Designing a minibinder for a halobacterial acetyltransferase

The surface this binder covers on Probable N-acetyltransferase 14 from Halobacteria consists largely of loops and a short helix, with aromatic and other nonpolar side chains among positively charged ones. The 89-residue starting binder lays its first two helices across it. All structures and outcomes here come from computation rather than experiment.

Target sequence: MEAELLGWPADGPTLRLDYERFAYAGKFVMSSTGKAVAREDGELVGAVAFNADRTDETVCWLRYVTVRQDRKGEGIGPRLCRFVRDRALERGYEELRIAVNNPYAYEALHRAGFGFTGETTGIAELVLTFPSEDAVDERYREGLERFRDRELTDAERSFVSECLERGQPAESDDRARRTDRTGVADRAARDDRTGG

Starting binder: SISERMKELQKLFMEISEKMNELEKLAKKKGLDAEFDEAFDSYDAVDDAMYAAFRKDEDGDLTEEDFETIKKLLEELLAAIEEMIEKLR

This is the structural model for those sequences.
Amino acid sequence: MEAELLGWPADGPTLRLDYERFAYAGKFVMSSTGKAVAREDGELVGAVAFNADRTDETVCWLRYVTVRQDRKGEGIGPRLCRFVRDRALERGYEELRIAVNNPYAYEALHRAGFGFTGETTGIAELVLTFPSEDAVDERYREGLERFRDRELTDAERSFVSECLERGQPAESDDRARRTDRTGVADRAARDDRTGG
Amino acid sequence: SISERMKELQKLFMEISEKMNELEKLAKKKGLDAEFDEAFDSYDAVDDAMYAAFRKDEDGDLTEEDFETIKKLLEELLAAIEEMIEKLR
Repeated sequence: MEAELLGWPADGPTLRLDYERFAYAGKFVMSSTGKAVAREDGELVGAVAFNADRTDETVCWLRYVTVRQDRKGEGIGPRLCRFVRDRALERGYEELRIAVNNPYAYEALHRAGFGFTGETTGIAELVLTFPSEDAVDERYREGLERFRDRELTDAERSFVSECLERGQPAESDDRARRTDRTGVADRAARDDRTGG
Repeated sequence: SISERMKELQKLFMEISEKMNELEKLAKKKGLDAEFDEAFDSYDAVDDAMYAAFRKDEDGDLTEEDFETIKKLLEELLAAIEEMIEKLR
């Protein structure tokens, strides 16, 4: 996987993704976000759109993360999020944030070094941050319990139970689990407009 | 097939997305950020519905009713966005 930063907010590039292969492809057309992509053998396999918080310019939100449909579960999303995280910090952002609405993204972003803040945004999205507080396994479990209180599929419920049994994952570049569903585009950070 | 019809919805949503980008630029130029945010909230809701539909299609669970519901949302959203663009030109 080769990661590439295509541009920064607030006059970012438009990125026209193949809708047959990438969920949320339209969101990447918006020039108000910066973009980063992941490639393998010259083919796009993932993308991230990001920009500053509306009231705190030192906070960078990872707004949308998408992975090519046939490459989901390979850890592409978390690795691309780490790439953008490191570059945003180098650029002068002090904090990266992402909002997640499913337990797969929650677990995978913890493996990418993000940690649950205890906060929610929008209707029910859990806010993760980098850098995060040390020794946050209790916080990690709190977020898993919030997912357990929702209407989950049987697969999601089983996954949450497995995560609770394992505890907070260590940050890793390597795929530790092939059943990981990370990299599916989700509504991460969409609702920060309502909270600030 | 339903999957082939989903390609048509994706094309329609791409057209809507291009119009949203155009609308964002026009609204910023005119200082109408709040009006754009309302339109974007509508666009976001339809995008969520598209994502959910895509997931159901992958699993073979997308119904004819699901498809027609999404198509109607897309058509209504496009008309609203085009009207706003015309007002701001």

1. Problem: How does the starting binder fare with Q10Y+M14L+F40L+D41Q, spread over both contact helices? Solution: It ranks worse. Leu14 gives up methionine's contact with target Tyr19, Leu40 loses phenylalanine's hold on target Lys27 and Met30, and the binder shifts. The shorter leucines may lack reach, though neither is tested alone.

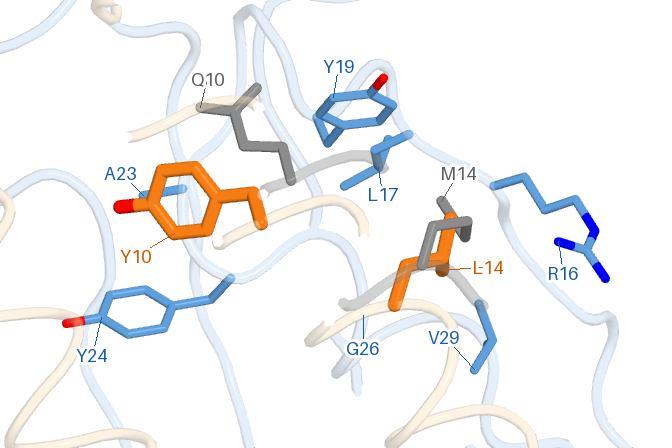
Q10Y+M14L near target Tyr19, Gly26 and Val29, with old side chains gray, new ones orange and target residues blue. These views use one predicted model apiece and draw its polar contacts as dashes; the description keeps to bonds found in a majority of the models.

2. Problem: What does D41N+Y43W do in helix 2? Solution: The variant ranks far better and becomes the current lead. Trp43 trades tyrosine's hydrogen bond to the target's Gly26 backbone for packing across Gly26, Lys27 and Met30. Binder position 41 contributes little contact before or after, so the broader ring is the likelier cause.

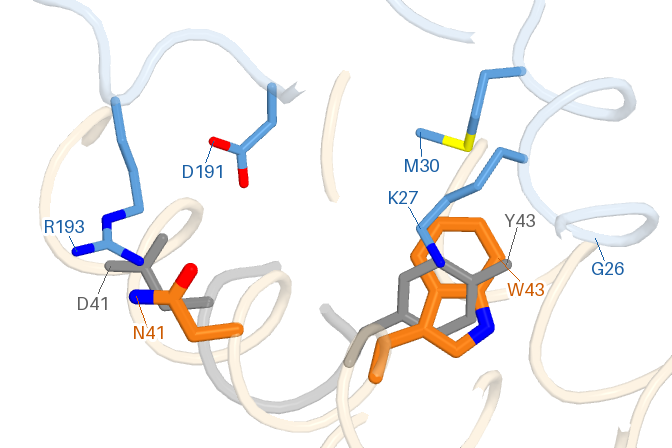
D41N+Y43W with target Gly26, Lys27, Met30 and Arg193.

3. Problem: What follows from S17E+F40Q, one edit in each contact helix? Solution: Predicted binding is far worse. Glu17 adds a salt bridge to target Arg16, but may crowd Gly26 and Val29, where serine fits. Gln40 hydrogen-bonds to target Tyr64, replacing aromatic packing against that residue and Lys27.

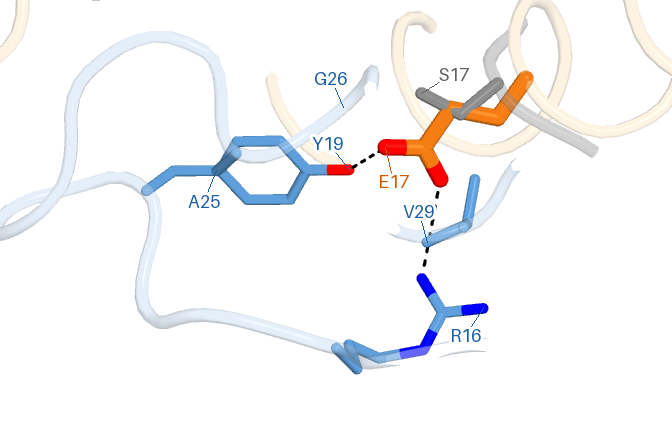
S17E among target Arg16, Tyr19, Gly26 and Val29.

4. Problem: How does M20I+E24Q+K25Y+D44F, mostly in helix 1, compare? Solution: It ranks far worse, and the binder cannot be placed reliably. In the current lead, Met20 and Glu24 touch target Met30, while Asp44 pairs with target Lys27 and Arg190. Removing that negative charge is one plausible cause.

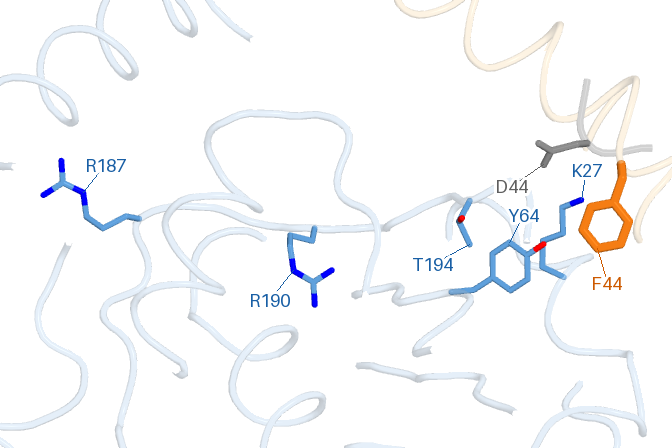
D44F with target Lys27, Arg187 and Arg190.

5. Problem: What about N21L+E75D, in helices 1 and 3? Solution: The ranking is essentially unchanged, so the current lead stays. Leu21 cannot make asparagine's hydrogen bonds to target Ser31, but the binder moves and gains contacts with target Tyr19 and Glu20, which may compensate. Binder position 75 remains off the interface.

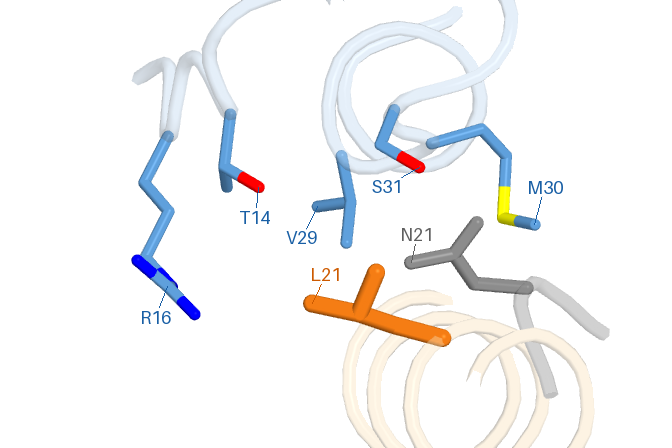
N21L beside target Val29, Met30 and Ser31.

6. Problem: What if histidine replaces an acid on each contact helix, in E24H+D48H? Solution: The modelled interface deteriorates sharply. His24 loses glutamate's hydrogen bond to target Ser32, and His48 offers target Arg187 a hydrogen bond in place of a salt bridge. The binder shifts, and mostly neutral histidine seems a poor substitute at one or both sites.

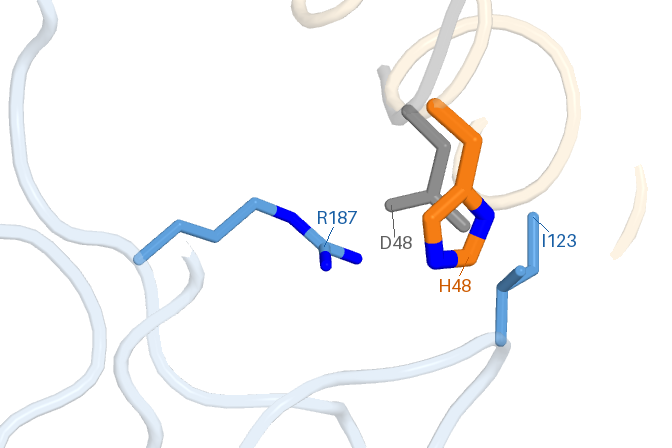
D48H near target Ile123 and Arg187, with the old binder laid onto the new pose.

7. Problem: How does helix 2 take D33E+Y51A? Solution: The pair is predicted to destabilize the complex greatly. Binder Tyr51 rests against target Phe22 and Ala23 and hydrogen-bonds to Gln69, whereas alanine, in a shifted pose, reaches only target Tyr24. Binder position 33 is peripheral, which points to the missing ring.

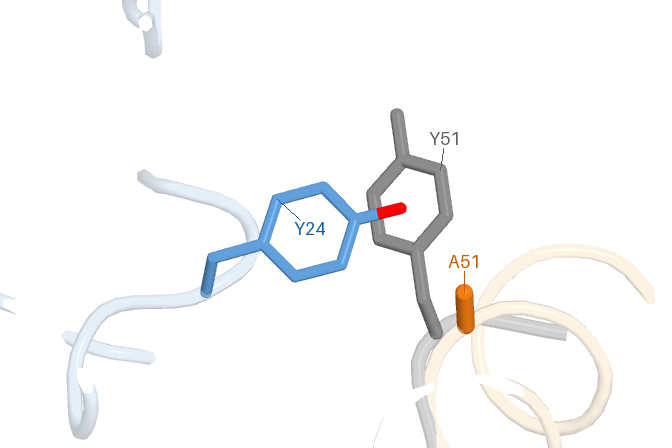
Y51A beside target Tyr24, with the old binder laid onto the new pose.

8. Problem: Where does N21T+D37E, which preserves polarity and charge, rank? Solution: It ranks far worse. Glu37 keeps the salt bridge to target Arg54, while Thr21 loses the hydrogen bonds to target Ser31 and the binder moves. The Leu21 variant loses those bonds harmlessly, so they cannot be the whole explanation; threonine's low helix propensity may matter.

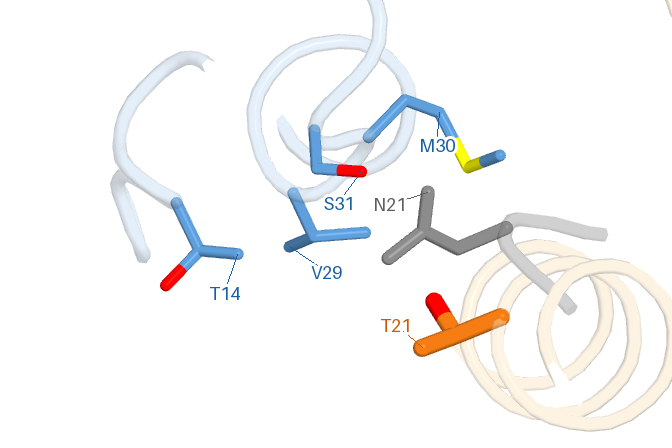
N21T near target Val29, Met30 and Ser31.

9. Problem: What comes of I2F+K7R+N21H+F40Y, spanning the N-terminal loop and both contact helices? Solution: This variant is predicted to bind better and becomes the current lead. Unlike isoleucine, Phe2 engages the target, covering Glu20 through Ala23 and Gln69. In the shifted pose, Arg7 reaches target Glu20, His21 leaves target Ser31 for Thr14 and Val29, and Tyr40 meets target Arg193. The added packing may outweigh the lost polar bonds, but no edit is isolated.

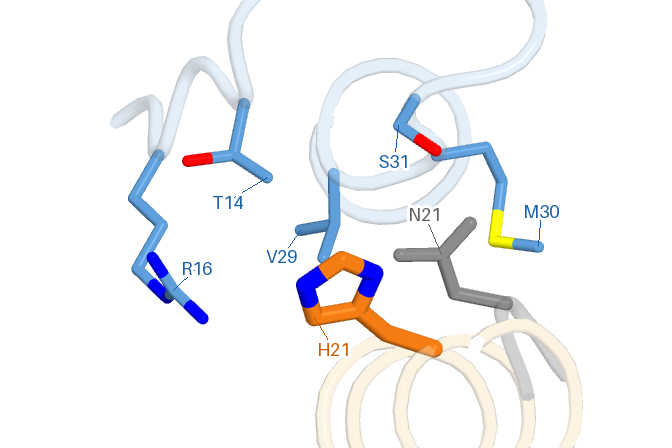
N21H with target Thr14, Val29 and Ser31.

10. Problem: What happens when E24A+D47A+R55D+E58D shortens four charged side chains? Solution: The modelled interface deteriorates. Ala47 cannot replace aspartate's salt bridges to target Lys27 and Arg187, and Ala24 drops the hydrogen bonds to target Ser31 and Ser32. Binder positions 55 and 58 also lose their salt bridges, so the cost may be shared.

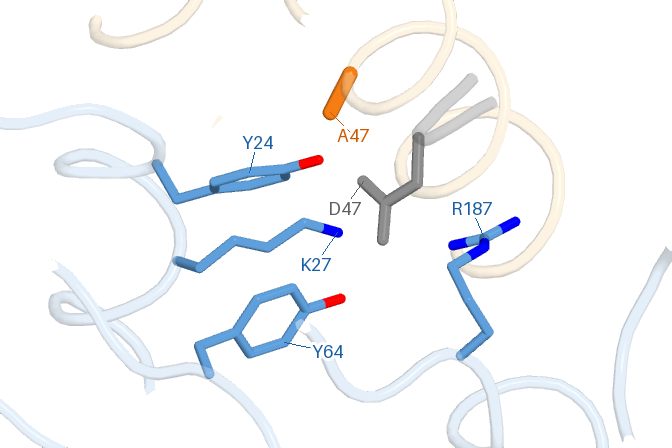
D47A among target Tyr24, Lys27, Tyr64 and Arg187.

11. Problem: How does Q10K+N41D, adding a charge to each contact helix, fare? Solution: It ranks far worse. Gln10 and Asn41 hydrogen-bond to the target backbone at Tyr19 and Arg193 respectively, and both bonds disappear. Asp41 gains a salt bridge to target Arg190, apparently too little to offset this and the reduced packing of binder Phe2.

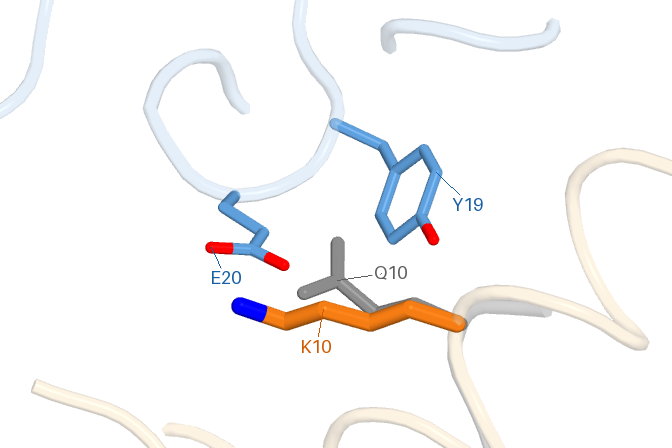
Q10K near target Tyr19 and Glu20, with the old binder laid onto the new pose.

12. Problem: What is the effect of S17T+D37N, in helices 1 and 2? Solution: The variant is predicted to bind much worse. Thr17 still touches target Gly26 and Val29, but its extra methyl may disturb nearby packing, since binder Phe13, Trp43 and Met50 all lose contacts. Asn37 turns a salt bridge with target Arg193 into a hydrogen bond.

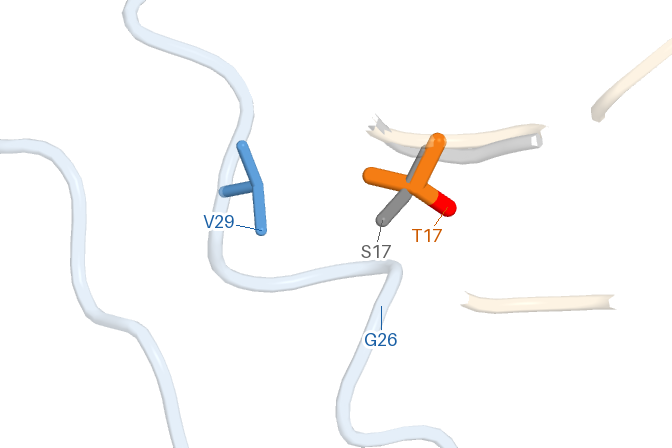
S17T against target Gly26 and Val29.

13. Problem: What does R55Y+E58K do at the end of helix 2? Solution: A large destabilization of the complex is predicted. Tyr55 finds target Lys72 and Asp186 but forfeits arginine's salt bridge to Glu156. Lys58 puts a positive charge beside target Lys72, glutamate's former partner, probably turning attraction into repulsion.

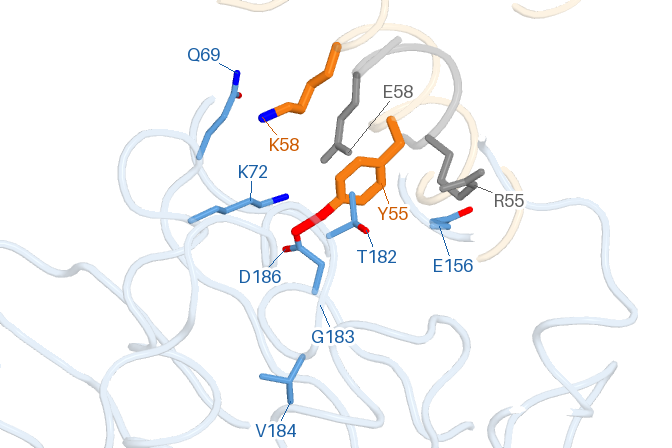
R55Y+E58K with target Gln69, Lys72, Glu156 and Asp186.

14. Problem: How about E24N+D44G+Y51F+R55F, mostly in helix 2? Solution: It ranks far worse, with no dependable placement on the target. The edits remove the charges that pair Asp44 with target Arg187 and Arg190, and Arg55 with target Glu156. Glycine may also loosen the helix, but these effects cannot be separated.

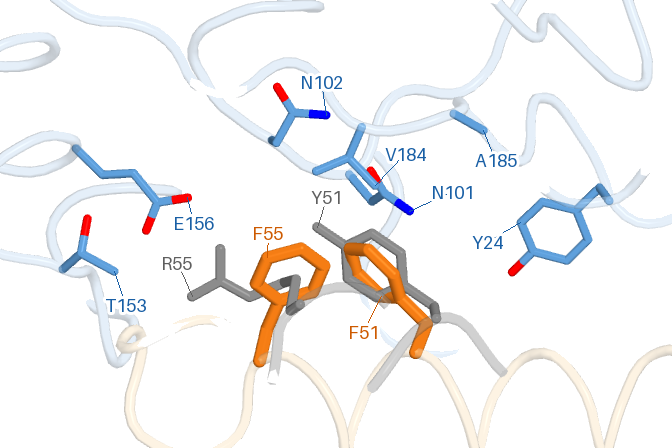
Y51F+R55F near target Tyr24, Asn101 and Glu156, with the variant laid onto the earlier design's pose.

15. Problem: What results from D37N+N41H, a turn apart in helix 2? Solution: Predicted binding holds about level, and the current lead stays. Both positions let go of target Arg193, while binder Asp44 regains a salt bridge to target Lys27. Tolerance of Asn37 here suggests that Thr17 is the main liability in variant 12.

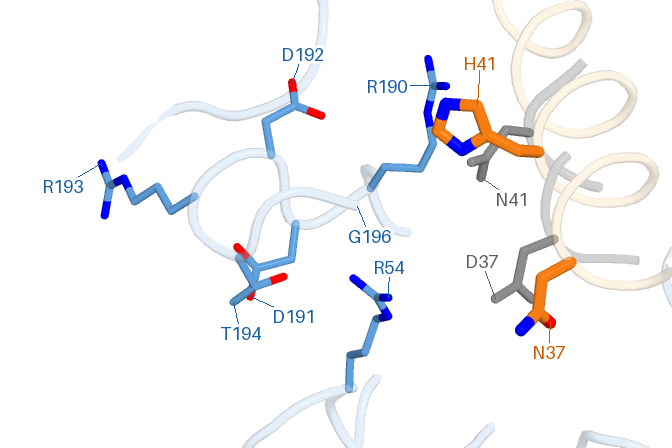
D37N+N41H near target Arg54, Arg190 and Arg193.

16. Problem: What if F13Q+H21F+A45Y+F54I redistributes aromatic rings over the contact helices? Solution: The variant ranks worse. Gln13 and Ile54 lose the phenylalanines' contacts with target Tyr24, Phe21 keeps target Val29 but not Thr14, and Tyr45 finds no lasting partner. Uncovering target Tyr24 is a likely cost.

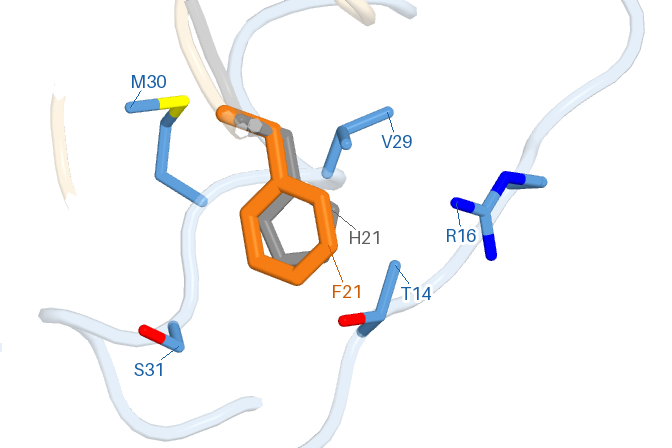
H21F beside target Thr14, Val29 and Met30.

The best design overall is variant 9, which carries D41N+Y43W together with I2F+K7R+N21H+F40Y. It ranks far better than the start, and its interface is predicted with confidence.

Final binder: SFSERMRELQKLFMEISEKMHELEKLAKKKGLDAEFDEAYNSWDAVDDAMYAAFRKDEDGDLTEEDFETIKKLLEELLAAIEEMIEKLR

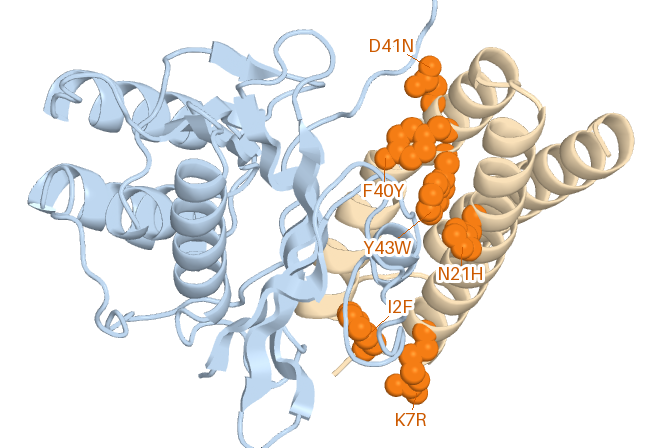
The whole final complex, with the target pale blue, the binder pale orange and side chains that differ from the start as orange spheres.

For this target, the predictions favor broad aromatic packing: binder Trp43 over target Gly26, Lys27 and Met30, binder Phe2 along target Glu20 through Ala23, and binder Phe13, Tyr51 and Phe54 around target Tyr24. In helix 1 they favor a small serine at 17, with Gln10 and Glu24 hydrogen-bonding to the target backbone. In helix 2 they favor acids at 44, 47 and 48 facing target Lys27, Arg187 and Arg190, plus Arg55 and Glu58 opposite target Glu156 and Lys72.

Binder positions 21, 37 and 41 tolerate some substitutions. Although the edits all come in groups, the predictions argue against enlarging position 17, trimming the interface aromatics, or removing or reversing the paired charges from position 44 onward.